# Fitting an antibody to an ACT domain-containing protein

The starting design is an antibody Fv that sits against the β-strands of an ACT domain-containing protein from Pseudomonadota.

Target: MSSVLALKRNSSTVRYCFEADAEPGVLPRALELLAKRGLVPARVFAQADADLLSVEIEVEGLEPDTADHVGHCLSQIVGVRQTF

Starting design: VH: EVQLVESGPALVKPTQTLTLTCSFSGFSLTTRTQGVSWIRQPPGKALEWLALISYRDGSDYITYSSSLKTRLTISKDTSKSQVVLTMTNMDPVDTATYYCARTHLFFDFDFGLILLWGRGTLVTVSS VL: QPVLTQPPSASGTPGQRVTISCSGSSSFNDDTLVSWYQQVPGTAPKLLIYGDSNRPSGVPDRFSGSKSATSASLAISGLQSEDEADYYCAAYYSSDGAYFVFGGGTKLTVL

Predicted complex (target, then binder):
Amino acid sequence: MSSVLALKRNSSTVRYCFEADAEPGVLPRALELLAKRGLVPARVFAQADADLLSVEIEVEGLEPDTADHVGHCLSQIVGVRQTF
Amino acid sequence: EVQLVESGPALVKPTQTLTLTCSFSGFSLTTRTQGVSWIRQPPGKALEWLALISYRDGSDYITYSSSLKTRLTISKDTSKSQVVLTMTNMDPVDTATYYCARTHLFFDFDFGLILLWGRGTLVTVSS
Amino acid sequence: QPVLTQPPSASGTPGQRVTISCSGSSSFNDDTLVSWYQQVPGTAPKLLIYGDSNRPSGVPDRFSGSKSATSASLAISGLQSEDEADYYCAAYYSSDGAYFVFGGGTKLTVL
Repeated sequence: MSSVLALKRNSSTVRYCFEADAEPGVLPRALELLAKRGLVPARVFAQADADLLSVEIEVEGLEPDTADHVGHCLSQIVGVRQTF
Repeated sequence: EVQLVESGPALVKPTQTLTLTCSFSGFSLTTRTQGVSWIRQPPGKALEWLALISYRDGSDYITYSSSLKTRLTISKDTSKSQVVLTMTNMDPVDTATYYCARTHLFFDFDFGLILLWGRGTLVTVSS
Repeated sequence: QPVLTQPPSASGTPGQRVTISCSGSSSFNDDTLVSWYQQVPGTAPKLLIYGDSNRPSGVPDRFSGSKSATSASLAISGLQSEDEADYYCAAYYSSDGAYFVFGGGTKLTVL
């Protein structure tokens, strides 16, 4: 069971998927985490439904160690659920 | 925590219709990323995917195994957190353990993944 | 209808490395995502590898997956007696609606 799925699309592209409490700060914290590392997401999907926020963020040009670190940091965001 | 539990008859006669219920908790089928699949496994044999139900664009999104499509119907009751599978014209070769499983569909359904399986329920079709 | 072909059996001794192959039919390509499931006899399958090579939390790092344009492979290093199980590959397809295909399964015996 994990809080973030990390789907490798190719050797340097990862799509992160997580579910979180539908609170205003969750998505901004996820995006700020990327911005602090100089990463611009290629695609962002988010949908709130009742008290659940579903998020997918695709990032290109990642080295394997950086990809793992980003996944770990996303999992530490307050409100991210253990659903995977 | 996420849980899925299959229920239904242990014994079905040939030609009868099988109805199985998947009762789940810890997630809902009201968002596009959540789905439930049914998979079966005859004793000592391989896994076979049967059907998927999820949600897309305001309605149920349903797919079936192409070889069994004419015999299968899947539906959900979101208020009861249940998914129901119906399989018509049962035959002894349909004897199997039937599993329901939480399925994650990524946005735009370009990727999918079976995450967590129920314990399964054995259905015997006796001639 | 896509088909995934696995060897029916594999074996190894404790500490060795074993690989299990999964060969795809004509619809299988570089974009096809493969998952692996471990099934201990008498239990439900458990997700072992997803998206070709990703391990879910709680799966030991001695399990690894890889993928080519025509096949996928599961590798188990440092083989242990509890690894004795059936292993299934699965592929997701979406061109004609979402569906999954399982391989025939591989029975792994730890000698």

Antibody residues are labelled VH or VL and numbered sequentially along each chain. In CDR-H3, VH His104, Phe106, Phe111, Leu113 and Leu115 cover a nonpolar patch formed by target Leu5, Leu7, Cys17 and Phe84. Salt bridges join VH Arg102 to target Glu19, and VH Asp108 and Asp110 to target arginines. The light chain follows the target's N-terminal stretch.

All structures and binding changes here are computed, not measured. Each mutant is built on the template, the best design so far, and replaces it only if predicted to bind better.

## Mutant 1

Q: Can I order VH Phe106→Met/Leu113→Ile without worrying about losing binding?

A: Yes, binding is predicted to hold steady, so the template stays. VH Met106 keeps target Cys17 but trades Leu7 and Glu56 for Leu5 and Phe84, while VH residue 113 moves from target Leu5 to Phe84. The patch seems to accept different arrangements of nonpolar side chains.

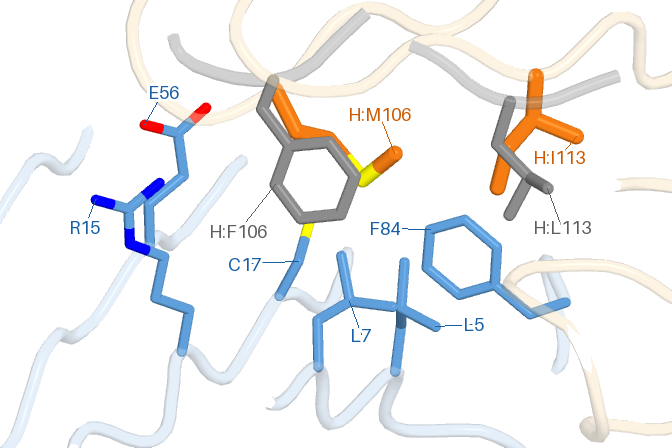
VH Phe106→Met/Leu113→Ile near target Leu5, Leu7, Cys17 and Phe84, with old side chains gray, new ones orange and target residues blue. These views use one predicted model apiece and draw its polar contacts as dashes; the description keeps to bonds found in a majority of the models.

## Mutant 2

Q: If we swap in VH Thr33→Ser/VL Ser57→His, does the antibody hold on any differently?

A: Yes, its predicted hold weakens. In the template, VH Thr33 only grazes target Ser54, while VL Ser57 hydrogen-bonds to target Met1 and rests against Ser2. Histidine may be too bulky there, but the mutant cannot be placed reliably enough to tell.

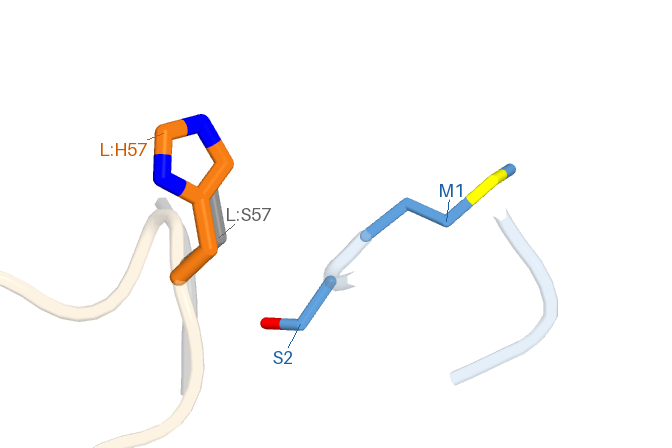
VL Ser57→His beside target Met1 and Ser2.

## Mutant 3

Q: Does VH Arg102→Tyr/VL Asn54→Tyr bind more tightly or more loosely than the template?

A: More loosely, by prediction, and its position is uncertain. Tyrosine cannot reproduce the salt bridge from VH Arg102 to target Glu19. It may also disturb the hydrogen bond from VL Asn54 to the backbone of target Ala6, so either replacement could be responsible.

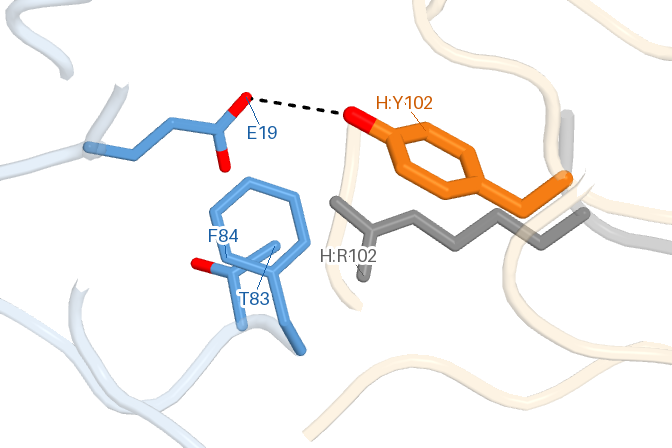
VH Arg102→Tyr with target Glu19, Thr83 and Phe84.

## Mutant 4

Q: Does VH Phe106→Leu/Phe111→Ile make the antibody stick better?

A: No, predicted binding stays roughly where it was. The smaller side chains reach less of the target, with VH Leu106 keeping target Cys17 and VH Ile111 keeping target Leu7. A new salt bridge from VH Arg32 to target Glu56 may help compensate.

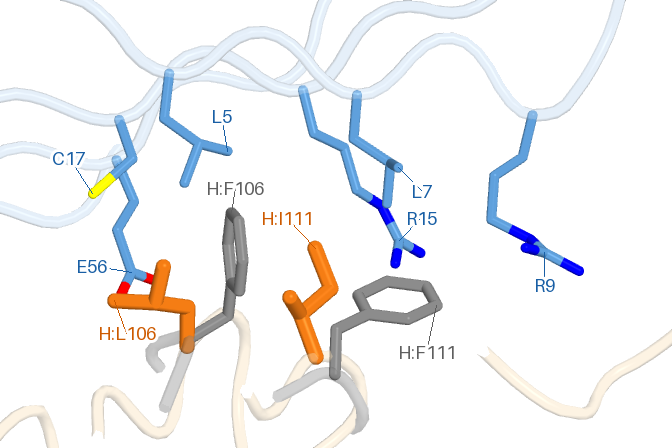
VH Phe106→Leu/Phe111→Ile near target Leu7, Arg9, Cys17 and Glu56.

## Mutant 5

Q: Can I order VH Arg32→His/Gln34→Ile without sacrificing binding?

A: Yes, predicted binding improves greatly, and this becomes the template. VH His32 lies against target Phe45, whereas the arginine only brushed target Gln47. VH Ile34 gives up glutamine's hydrogen bond to target Glu19 and has no stable partner. The antibody also shifts, bringing VH Phe109 onto target Leu7, Arg9 and Thr13, so the gain may come from the overall fit.

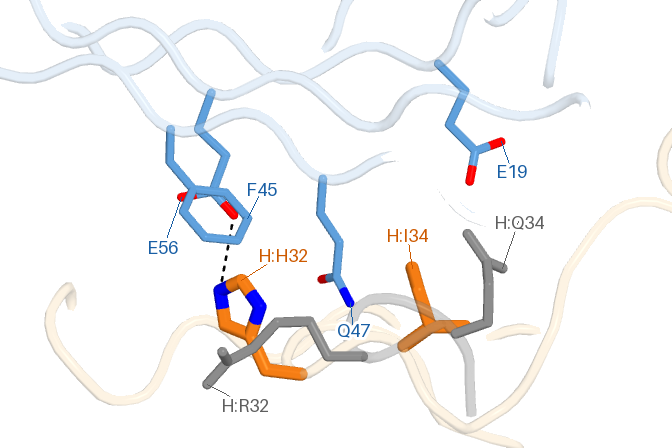
VH Arg32→His/Gln34→Ile with target Glu19, Phe45 and Gln47.

## Mutant 6

Q: Does swapping in VH Leu116→Tyr/VL Leu33→Ala change the antibody's hold?

A: Yes, it is predicted to lose much of its hold, and no dependable placement emerges. VH Leu116 had only skimmed target Thr83, while VL Leu33 leaned on target Arg9. Tyrosine might crowd the first site, or alanine leave a gap at the second.

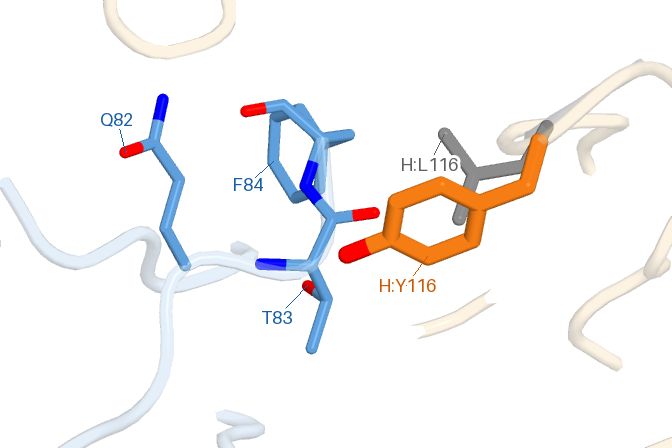
VH Leu116→Tyr, overlaid on the template's pose, near target Gln82, Thr83 and Phe84.

## Mutant 7

Q: Is VH His32→Arg/Phe111→Tyr a tighter or looser binder than the template?

A: Far looser in the prediction, with no trustworthy structure to inspect. One replacement removes the histidine that meets target Phe45. The other adds a hydroxyl to the ring touching target Leu7, which could be costly if buried without a partner.

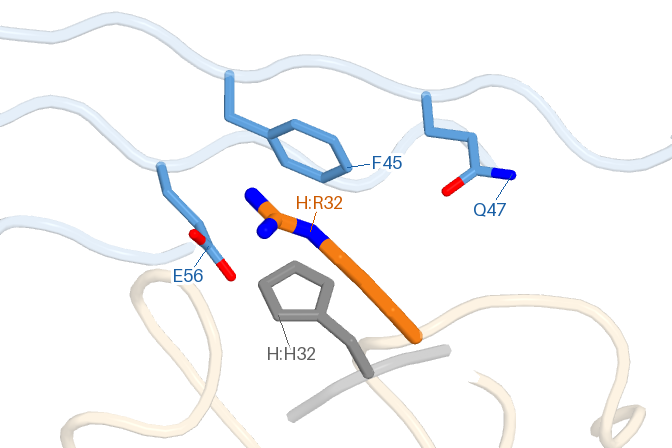
VH His32→Arg near target Phe45, Gln47 and Glu56.

## Mutant 8

Q: Does VH Phe106→Tyr/Phe111→Leu help the antibody stick?

A: No, predicted binding gets worse. Both residues still touch target Leu7, and VH Tyr106 exchanges target Glu56 for Leu5. VH His104 loses target Leu5, but CDR-H1 gains hydrogen bonds. These mixed changes do not clearly explain the decline.

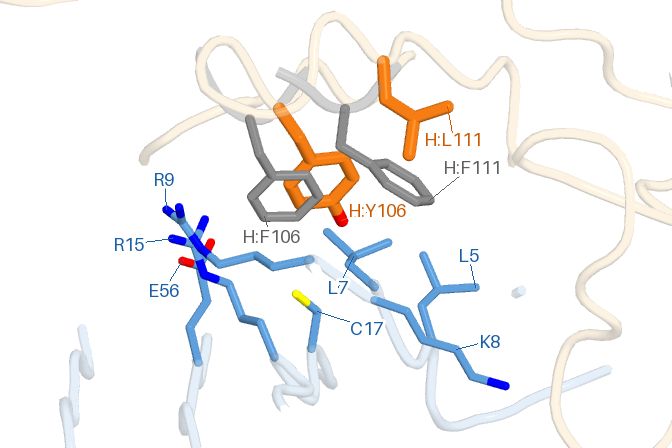
VH Phe106→Tyr/Phe111→Leu with target Leu5, Leu7, Cys17 and Glu56.

## Mutant 9

Q: Can I order VL Ser53→Asp/Asn54→Glu and expect to keep binding?

A: Yes, binding is predicted to improve, and both replacements join the template. VL Asn54 had hydrogen-bonded to target Lys8 and the Ala6 backbone. VL Glu54 instead forms a salt bridge with that lysine, which plausibly outweighs sitting near the negative target Asp68. VL residue 53 makes no lasting contact before or after, though it could contribute indirectly.

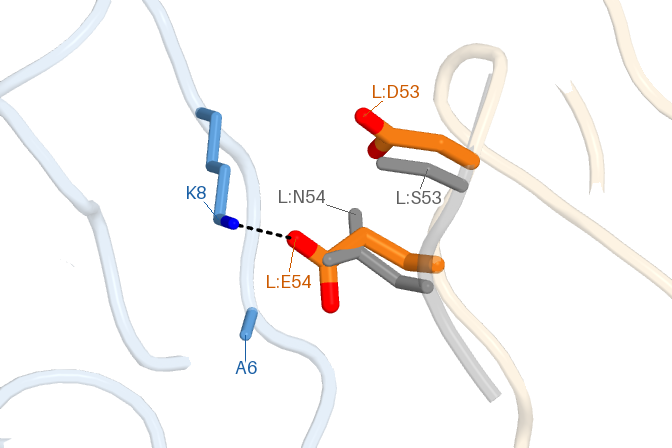
VL Ser53→Asp/Asn54→Glu with target Ala6 and Lys8.

## Mutant 10

Q: With VH Thr33→Met/VL Glu54→Asp, does the antibody grip any differently?

A: Yes, its modelled grip weakens. VL Asp54 keeps the salt bridge to target Lys8 but no longer nestles against it, suggesting that length matters alongside charge. VH Met33 presses on target Glu56, which threonine hardly reached, while VH Phe106 loses that contact. Either change could matter.

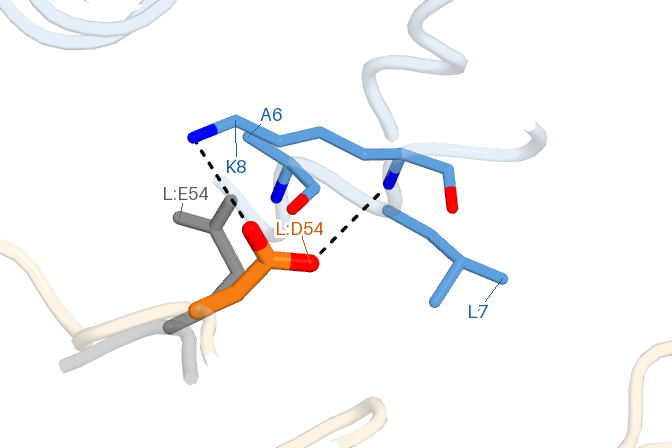
VL Glu54→Asp beside target Ala6, Leu7 and Lys8.

## Mutant 11

Q: Does VH His32→Arg/VL Ser94→Asn bind more tightly or more loosely?

A: More tightly, by prediction, and it becomes the template. The contacts do not explain why: VH Arg32 loses target Phe45 and only brushes Gln47, and VL residue 94 has no steady partner in either form. Arginine's acceptance here casts suspicion on VH Tyr111 in mutant 7, although the template has since changed.

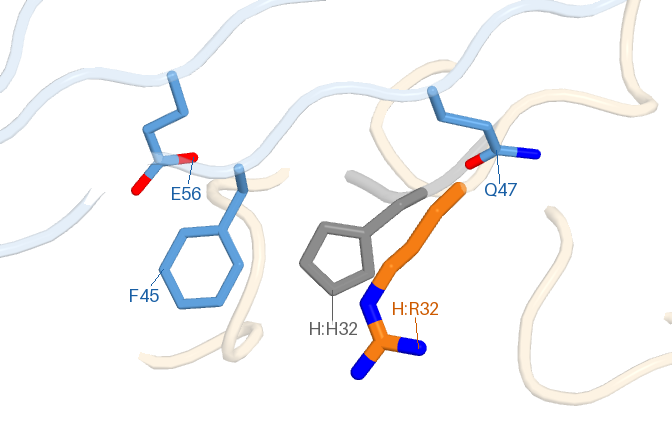
VH His32→Arg with target Phe45, Gln47 and Glu56.

## Mutant 12

Q: Does VH Ile34→Asn/Phe111→Tyr make the antibody stick better?

A: No, computed binding worsens. VH Ile34 by now rests against target Glu19, which asparagine scarcely reaches. VH Tyr111 keeps target Leu7 but loses Arg9. Both mutants carrying this tyrosine fare poorly, hinting that its hydroxyl is unwelcome.

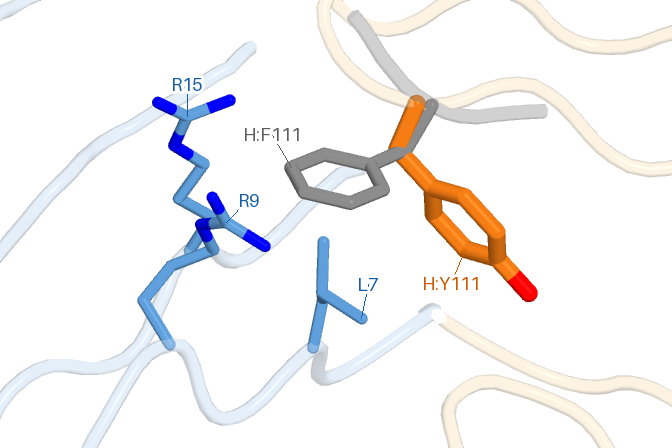
VH Phe111→Tyr near target Leu7, Arg9 and Arg15.

## Mutant 13

Q: Can I order VL Tyr50→Asn/Gly51→Pro without risking binding?

A: No, predicted binding drops sharply. The framework residue VL Tyr50 covers target Leu5 and Ala6 and hydrogen-bonds to the latter's backbone; asparagine keeps only the Leu5 contact. VL Pro51, like glycine, just grazes target Leu7, but its rigidity may distort CDR-L2. The antibody shifts, and VH Phe106 comes off target Leu7.

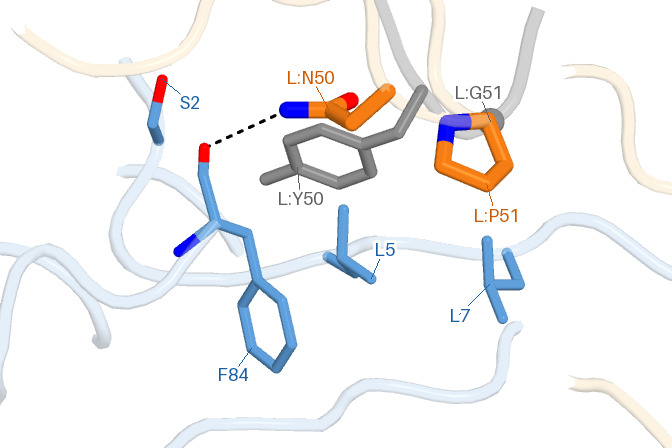
VL Tyr50→Asn/Gly51→Pro near target Leu5 and Leu7, with the template overlaid on the new pose.

## Mutant 14

Q: If we swap in VH Arg102→Gln/Leu115→Ile, does the hold change?

A: Yes, the predicted hold is far weaker, and the complex cannot be modelled with confidence. Glutamine removes the charge paired with target Glu19, while isoleucine reshapes a side chain that touched target Leu5 and Phe84. Together with mutant 3, this suggests that the salt bridge matters.

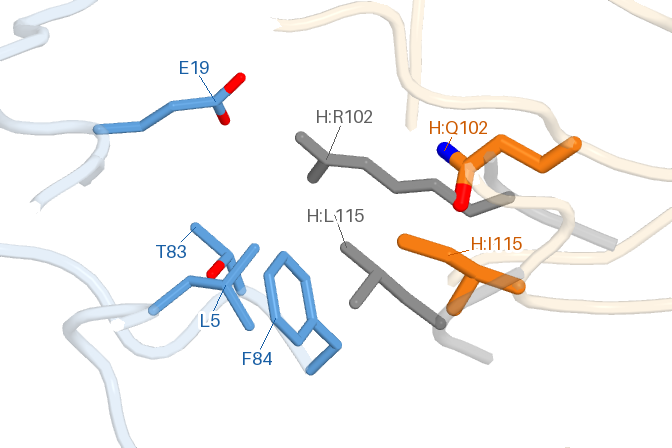
VH Arg102→Gln/Leu115→Ile with target Leu5, Glu19 and Phe84.

## Mutant 15

Q: Does VH Leu113→Ile/VL Asp53→Gly tighten or loosen binding?

A: It is predicted to loosen it greatly. VH Ile113 only skims target Leu5, where leucine sat snugly. The antibody shifts, and VH Asp108 loses its salt bridge to target Arg15. Mutant 1 tolerated this isoleucine in another setting, so VL Gly53 may share the blame by making its loop more flexible, though neither it nor the aspartate steadily touches the target.

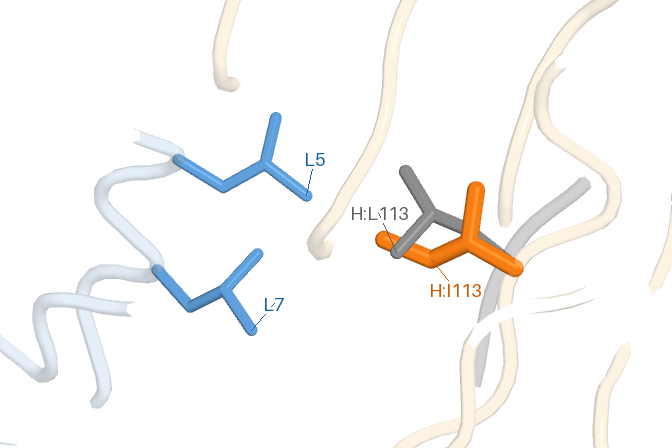
VH Leu113→Ile beside target Leu5 and Leu7.

## Mutant 16

Q: Does VH Phe107→Trp/Leu115→Val improve how the antibody sticks?

A: No, predicted binding is much worse. VH Trp107 keeps a backbone hydrogen bond to target Glu56, but its ring leaves target Phe45 for the charged Arg15, Arg43, Glu56 and Glu58, probably a poorer match. The shorter VH Val115 retains target Phe84 but loses Leu5, and the salt bridge from VH Asp108 to target Arg15 disappears.

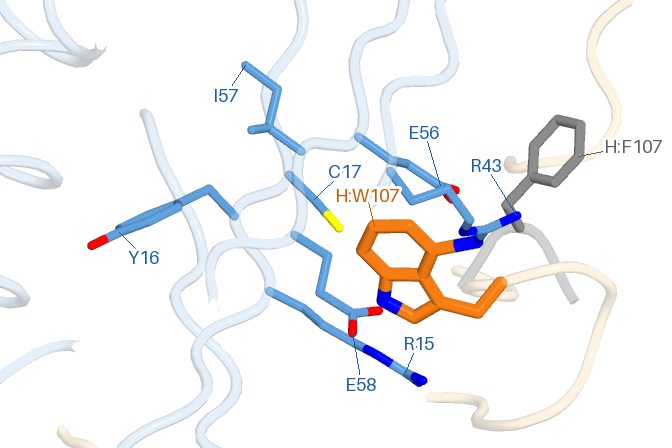
VH Phe107→Trp among target Arg15, Arg43, Glu56 and Glu58.

## What this target wants

The best design is mutant 11, predicted to bind far better than the start, with a confidently modelled interface. It carries VH Gln34→Ile and VL Ser53→Asp/Asn54→Glu/Ser94→Asn, with VH residue 32 back to arginine.

Final design: VH: EVQLVESGPALVKPTQTLTLTCSFSGFSLTTRTIGVSWIRQPPGKALEWLALISYRDGSDYITYSSSLKTRLTISKDTSKSQVVLTMTNMDPVDTATYYCARTHLFFDFDFGLILLWGRGTLVTVSS VL: QPVLTQPPSASGTPGQRVTISCSGSSSFNDDTLVSWYQQVPGTAPKLLIYGDDERPSGVPDRFSGSKSATSASLAISGLQSEDEADYYCAAYYNSDGAYFVFGGGTKLTVL

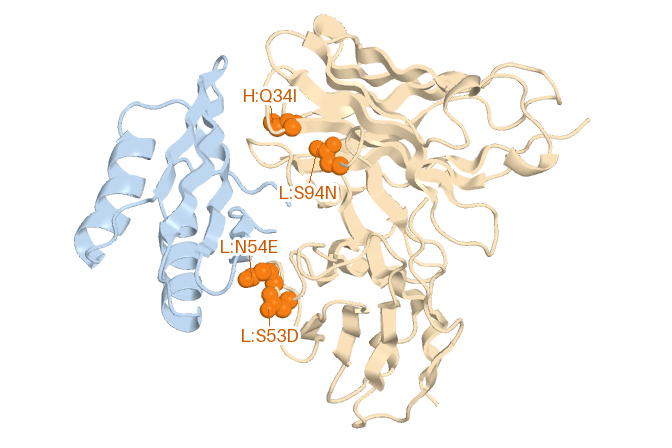
The final complex, with the target pale blue, the antibody pale orange and side chains that differ from the start as orange spheres.

Because replacements come in pairs, lessons about single positions are inferences. The predictions favor a largely nonpolar cover over target Leu5, Leu7, Cys17 and Phe84, supplied by VH His104, Phe106, Phe111, Leu113 and Leu115 with VL Leu33 and Tyr50. VH positions 106 and 111 accept some aliphatic side chains in the starting design. Nearby, the favored fit puts VH Phe107 against target Phe45 and VH Ile34 against target Glu19.

Around that core, the predictions favor complementary charges: VH Arg102 for target Glu19, VH Asp108 and Asp110 for target Arg15, and a glutamate at VL position 54 for target Lys8. They disfavor mutants that neutralize VH Arg102, put tyrosine at VH 106 or 111, enlarge VH Phe107, or shrink VH Leu115, VL Leu33 or VL Tyr50.